# Fitting an antibody Fv to an Arm DNA-binding domain

The site on this Arm DNA-binding domain-containing protein from Bacteroidales poses a mixed chemical problem. Its strands offer backbone hydrogen bonds, a neighbouring helix offers nonpolar surface, and its loops carry lysines, an arginine and an aspartate. A binder has to cover the greasy patches without stranding charged or polar groups away from water. All structures and binding changes described here are computed predictions, not observations.

Target sequence: MKTELKVHFYLRKTDEKKNGECPVIGKITIGKDVVQFSAKLTAKASLWDIVSGRVTGKSKHATEINATLDKINVAVTTSYYR

Starting Fv: VH: QVQLQESGPGLVKPSETLSLTCTVSGGSISSETNYWGWIRQPPGKGLEWIGSIDDSDGTLYNPSLKSRVTISVDTSKNQFSLKMNSMTAADTAVYYCARKENYEDIDGDDYVLYDFAYWGQGTLVTVSS VL: QSALTQPPSVSGAPGQRVAISCTGSSANPLFVPEYHWYQQLPRTAPKLLIYGNDNRASGVPDRFSGSQSGTSASLVITGLQPEDEADYFCQSYEIFALRRVFGTGTKVTVL

Numbering runs sequentially along each chain and follows no antibody scheme. Binder residues are marked VH or VL, and unmarked residues belong to the target. Each step mutates the reference, meaning the best design so far, and is compared with it.

## CDR-H3, CDR-L1 and the target's strands

Step 1. When VH Y111G is introduced into the starting design, predicted binding is left essentially unchanged. The tyrosine, in CDR-H3, lies against target Y10, K27 and Q36 and makes a backbone hydrogen bond with Q36. Glycine keeps no consistent contact with the target. Losing a whole ring at no evident cost suggests that this tyrosine contributes little on balance, however well connected it looks. The starting design remains the reference.

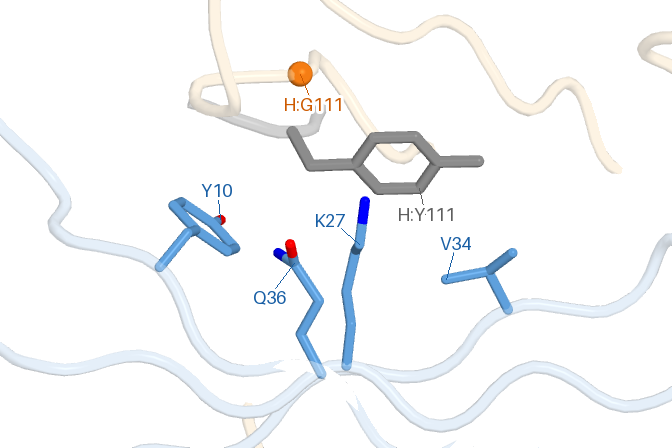
VH Y111G with target Y10, K27, V34 and Q36, showing the old side chain in gray, the new one in orange and the target's residues in blue. Dashes in these pictures mark polar contacts in a single prediction; the text goes by what most predictions agree on, which may be fewer bonds.

Step 2. As a variant of the reference, VL V32E is predicted to be a stronger binder. Valine and glutamate at this CDR-L1 position both form a backbone-to-backbone hydrogen bond with target S38, and both rest against K40. The contacts therefore do not explain the gain, and no new salt bridge appears. One possibility is that a polar side chain suits the surroundings of a lysine better than a branched hydrocarbon does. The variant becomes the reference.

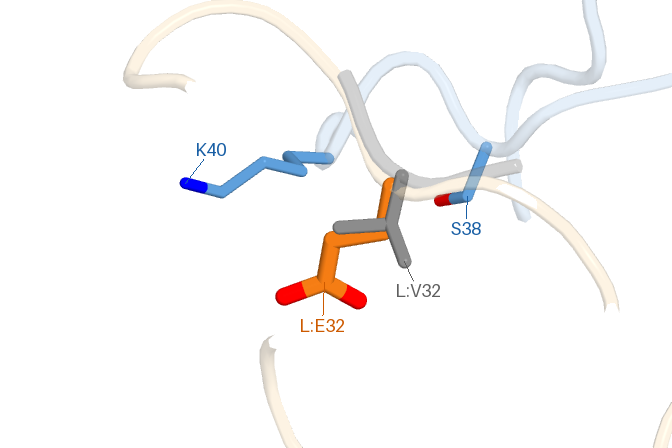
VL V32E beside target S38 and K40.

Step 3. VH G58I/N102Y/Y111V with VL Y93F improves predicted affinity over the reference. In CDR-H2, VH G58 only grazes target T3, whereas isoleucine packs against T3 and G31. VH Y102 keeps the asparagine's contact with V34 but gives up its hydrogen bond to the K32 backbone. VH V111 touches Y10 and Q36, without the tyrosine's K27 contact or its backbone hydrogen bonds to Y10 and Q36. VL F93 sits on V35 as the tyrosine did.

Elsewhere, VH E104 gains a salt bridge with K27 and VL I95 reaches V76. Added nonpolar packing and the new ion pair are plausible sources of the gain, but no mutation can be credited individually. All four are carried forward in the new reference.

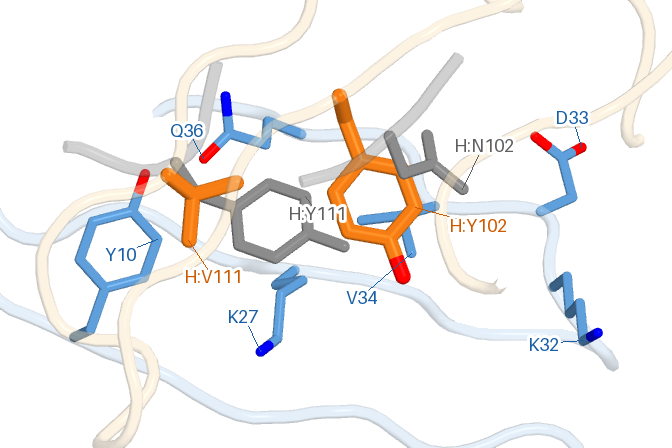
VH Y111V and VH N102Y with target Y10, K27, K32, D33, V34 and Q36.

## CDR-H3 and the basic loop

Step 4. With VH S31Y/D107F/D109F/L113N on the binder, predicted binding is flat against the reference. VH position 31 stays at the fringe of target K32, and VH position 107 at the fringe of I50. VH F109 trades the aspartate's salt bridge with K13 for packing on that lysine, while still touching I50. VH N113 only brushes V34, V35 and Q36, which leucine covers, and VH V111 loses Q36. Either these contacts matter little or gains and losses cancel. The mutations are not kept.

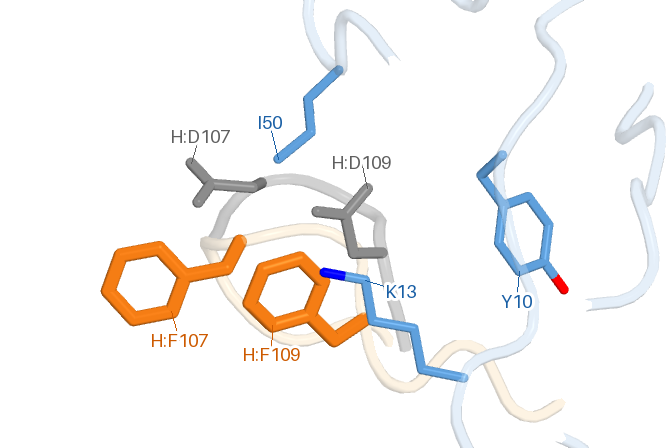
VH D109F and VH D107F with target Y10, K13 and I50.

Step 5. The interaction made by the VH D110E variant is expected to keep the strength of the reference. The aspartate makes only glancing contact with target T14. Glutamate, one methylene longer, packs on Y10 and hydrogen-bonds to the K13 backbone. Its neighbour VH D109 exchanges the K13 salt bridge for a hydrogen bond with H8 and contact with Y10, and VH V111 picks up K27. This part of the loop seems to have several arrangements of similar value, and the reference is unchanged.

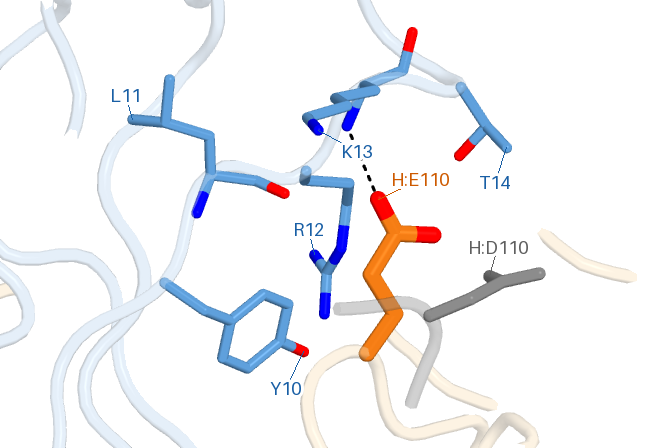
VH D110E alongside target Y10, L11, R12, K13 and T14.

## The VL loops on strand and helix

Step 6. Introducing VL E32S into the reference leaves modelled binding about where it was. Serine preserves the backbone hydrogen bond with target S38 but no longer packs on K40. The backbone bond from VL P29 to K40 and the salt bridge from VH D109 to K13 also disappear, while VH S31 gains a backbone bond with K32.

A neutral side chain does about as well as glutamate, so the gain in step 2 is unlikely to depend on negative charge. Replacing valine with something polar fits both results, though it remains an inference. Glutamate stays.

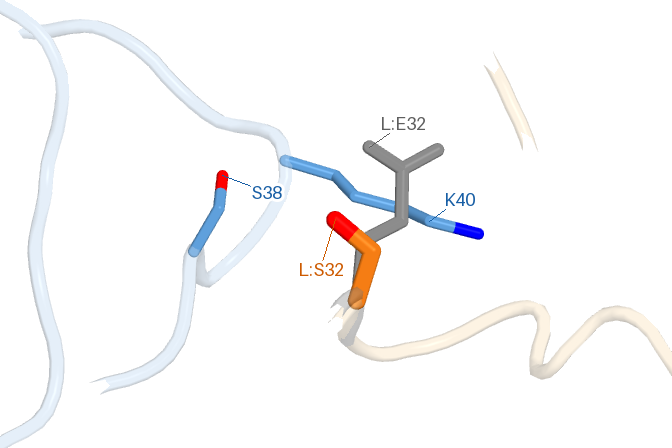
VL E32S next to target S38 and K40.

Step 7. VL F96L is predicted to be about as effective a binder as the reference. The CDR-L3 phenylalanine rests on A75 and S79 of the target helix. Leucine covers A75 and V76 and makes a backbone hydrogen bond with S79. Nearby, VL I95 loses I28 and V76 and VL L98 loses I30, while VH S31 gains a backbone bond with K32. The helix apparently accepts aliphatic as well as aromatic cover here, with the loop's contacts redistributed. Phenylalanine is retained.

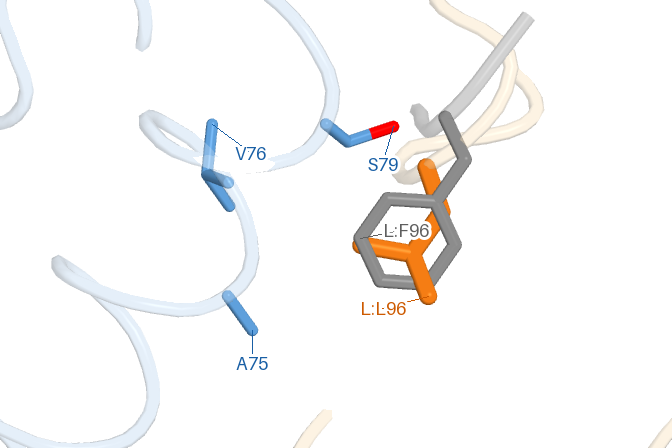
VL F96L against target A75, V76 and S79.

## Around target K32 and D33

Step 8. VH Y35L retains the predicted affinity of the reference. Tyrosine and leucine at this CDR-H1 position both pack against target D33, and in the variant VH L60 touches D33 too. Neither the ring nor its hydroxyl appears necessary for this contact. With nothing gained, the reference stands.

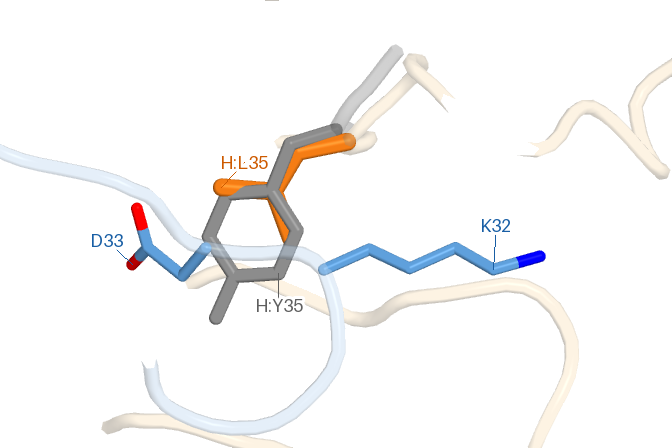
VH Y35L near target K32 and D33.

Step 9. With VH S31Y/Y102W and VL P29Y/R100A, predicted binding is sharply down from the reference. The variant cannot be placed reliably on the target, so only the old contacts can guide an explanation. VH S31 skims K32, VH Y102 packs on V34, the VL P29 backbone hydrogen-bonds to K40, and VL R100 forms a salt bridge with D33.

Alanine cannot supply that ion pair, replacing proline may loosen CDR-L1, and tryptophan may be too bulky beside V34. VH S31Y is a less likely cause, since it is also in the neutral combination of step 4. The causes cannot be separated further, and the variant is dropped.

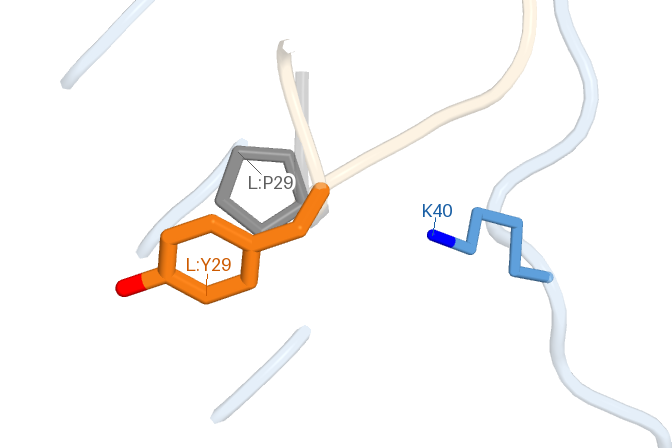
VL P29Y with target K40.

Step 10. The VH D54Y/D55E/D109I/L113T variant loses a great deal of predicted binding strength against the reference. In CDR-H2, VH Y54 keeps the aspartate's packing and hydrogen bond to the backbone at target K32, and extends both to G31. VH E55 preserves the salt bridge with K32. However, VH I58 loses G31 and VH L60 loses I30. In CDR-H3, VH I109 touches K13 but gives up the salt bridge and I50, and VH T113 holds only V34, leaving V35 and Q36.

Step 4 tolerates similar losses at VH 109 and 113. That hints that larger CDR-H2 side chains displace their neighbours, or that removing the VH D54 charge beside K32 is costly, but neither idea is tested alone. None of the mutations is kept.

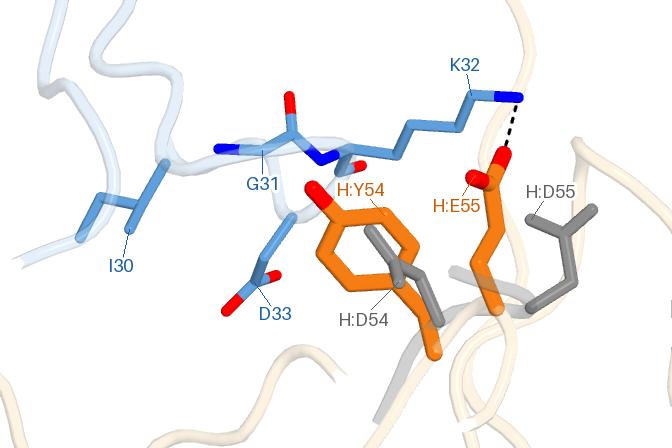
VH D54Y and VH D55E with target I30, G31, K32 and D33.

Step 11. When VH N34V enters the reference, computed binding hardly moves. Both side chains at this CDR-H1 position lie at the very edge of contact with target K32, which probably explains why swapping an amide for a hydrocarbon makes little difference. Asparagine stays.

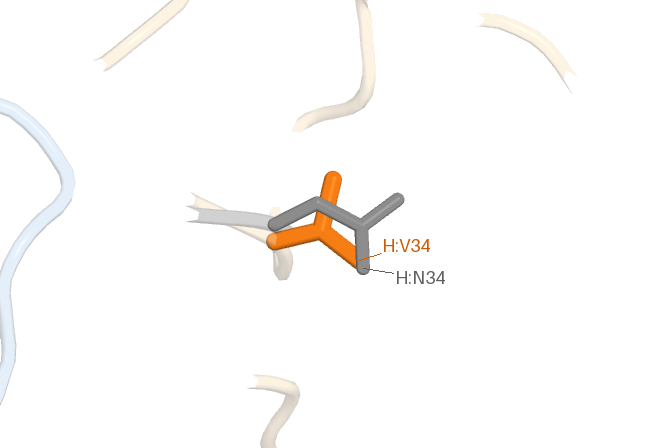
VH N34V, with no target residue close enough to be drawn.

Step 12. VH D109S/V111L with VL F93K/L98Q is predicted to be a far weaker binder than the reference, and its pose shifts. VH S109 has no lasting contact in place of the aspartate's hold on target K13 and I50, and VH L111 lets go of Y10 and Q36. VL K93 still touches V35 and adds a salt bridge with D33 and a hydrogen bond to the V34 backbone. VL Q98 keeps I30 but loses Y80.

In the new pose, VH K100 loses its own bond to the V34 backbone, VH E104 loses K27 and VH L60 loses I30. A plausible reading is that polar groups unsettle the nonpolar face of CDR-L3, with the new lysine competing against VH K100. The VH mutations may also contribute. The reference is kept.

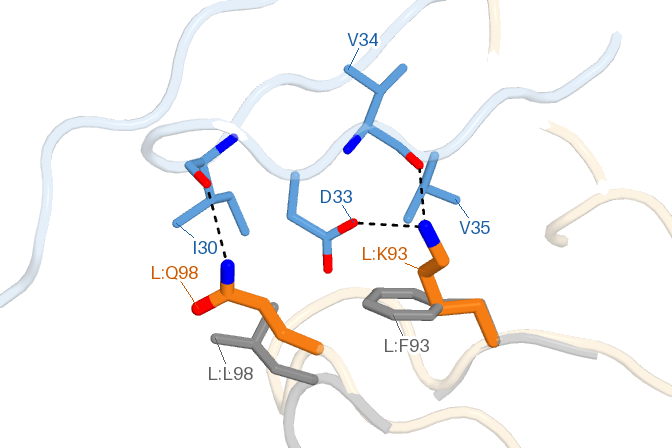
VL L98Q and VL F93K with target I30, D33, V34 and V35, the old binder being overlaid on the new pose.

## The flanks of the site and the target helix

Step 13. Predicted affinity with VH G108R matches that of the reference. This CDR-H3 glycine passes lightly by target Y10 and K27, while arginine packs against T14. A large cation is tolerated despite the basic target loop, perhaps because its charge can stay in water. The new contact brings no clear benefit, so glycine is retained.

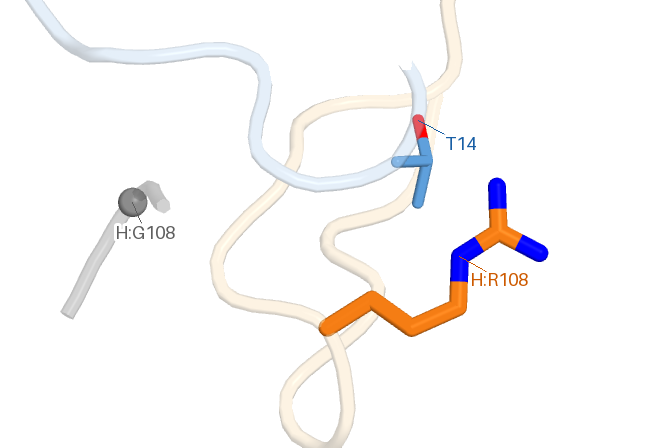
VH G108R with target T14, the old binder being overlaid on the new pose.

Step 14. VL L30F on the binder leaves modelled binding level with the reference. Leucine and phenylalanine both pack on I72 of the target helix. Farther away, VH S31 gains a backbone bond with K32 and VH D109 touches Y10. The ring finds no additional partner, suggesting that leucine already gives enough cover. The mutation is not carried forward.

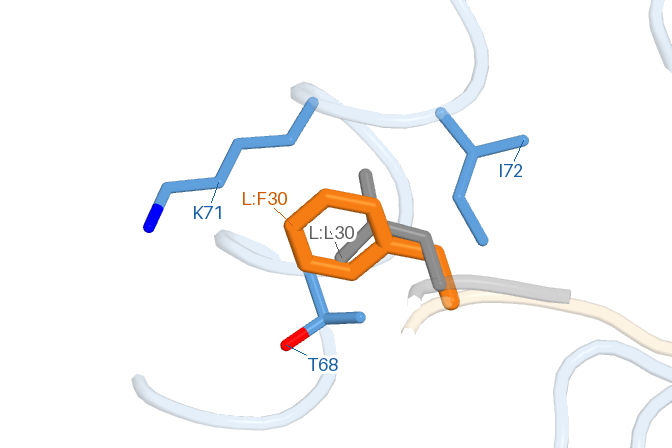
VL L30F beside target T68, K71 and I72.

Step 15. The interaction made by VH Y35K/L113Y with VL L30N/I95L is predicted to lose strength against the reference. VH K35 still packs on target D33 and adds a salt bridge to it. VH Y113 keeps V35 and Q36 and hydrogen-bonds to the Q36 backbone, but leaves V34. VL N30 remains on I72, and VL L95 touches I28, F37 and V76 just as isoleucine does. VL P29 loses its backbone bond to K40, and VL L98 loses I30.

An amide against I72 may pay a desolvation cost that leucine and phenylalanine avoid, and D33 already has VL R100 as a partner. Both are possible reasons why the new polar bonds bring no net gain, but no mutation is isolated. The variant is set aside.

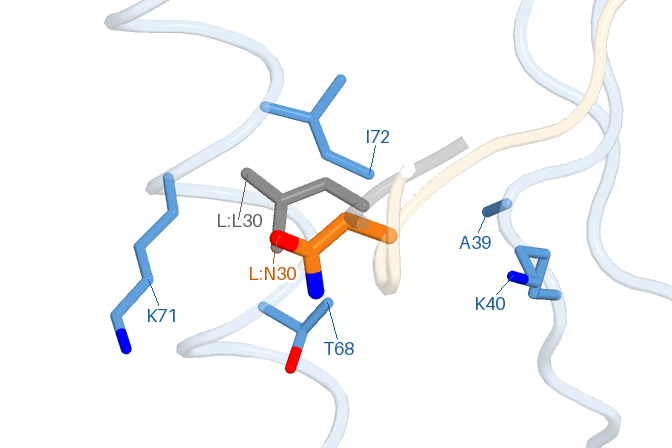
VL L30N with target A39, K40, T68, K71 and I72.

Step 16. When VL N28Y is placed in the reference, predicted binding is essentially the same. Asparagine and tyrosine at this CDR-L1 position both scarcely reach target K40, so the ring seems to have little to cover. VH S31 gains a backbone bond with K32 and VL I95 loses V76. The reference is unchanged.

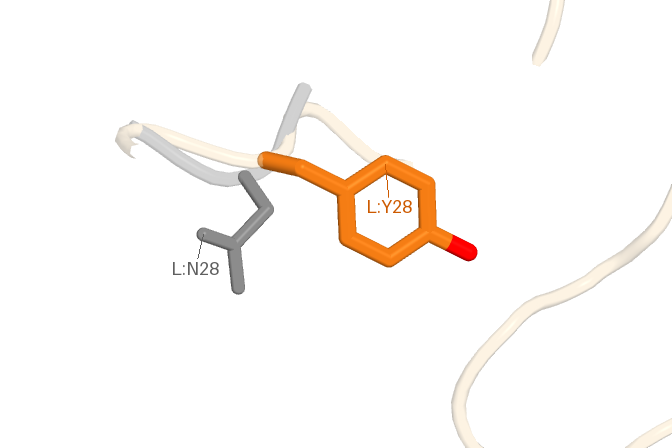
VL N28Y, with no target residue near enough to be shown.

## The interface as a whole

The best design is the one from step 3, carrying VH G58I/N102Y/Y111V and VL V32E/Y93F. It is predicted to bind far better than the starting Fv, and its interface is modelled with confidence.

Final Fv: VH: QVQLQESGPGLVKPSETLSLTCTVSGGSISSETNYWGWIRQPPGKGLEWIGSIDDSDITLYNPSLKSRVTISVDTSKNQFSLKMNSMTAADTAVYYCARKEYYEDIDGDDVVLYDFAYWGQGTLVTVSS VL: QSALTQPPSVSGAPGQRVAISCTGSSANPLFEPEYHWYQQLPRTAPKLLIYGNDNRASGVPDRFSGSQSGTSASLVITGLQPEDEADYFCQSFEIFALRRVFGTGTKVTVL

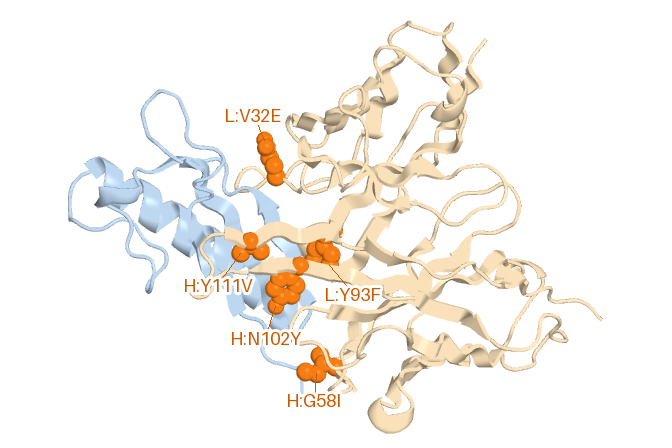
The whole final complex, with the target in pale blue, the binder in pale orange and the side chains that differ from the start as orange spheres.

The predictions favor nonpolar cover for the target's strands and helix. VL F93 sits on V35, VL I95 on I28, F37 and V76, and VL L98 on I30 and Y80, with VL F31 on F37. Leucine or phenylalanine serves at VL 30 over I72 and at VL 96 over A75. VH I58, L60 and Y102 extend the packing to T3, G31, I30 and V34. VL 32 pairs with the S38 backbone and appears to prefer a polar side chain, not necessarily an acid.

Complementary charges surround this packing: VH D54 and D55 at K32, VH E104 at K27, VL E34 at R12 and VL R100 at D33. None is tested alone, so keeping them is the cautious choice. The salt bridge from VH D109 to K13 appears dispensable, and VH 107 to 111 and the rim positions VH 31, VH 34 and VL 28 show considerable tolerance.

The weaker predictions all come from combined mutations, so the warnings are tentative. They argue against polar residues at VL 30, 93 and 98, extra bulk at VH 54 and 55, and replacing VL P29 and R100 together. Adding another cation at D33 also looks unhelpful, as both variants that do so form the salt bridge yet are predicted to bind more weakly.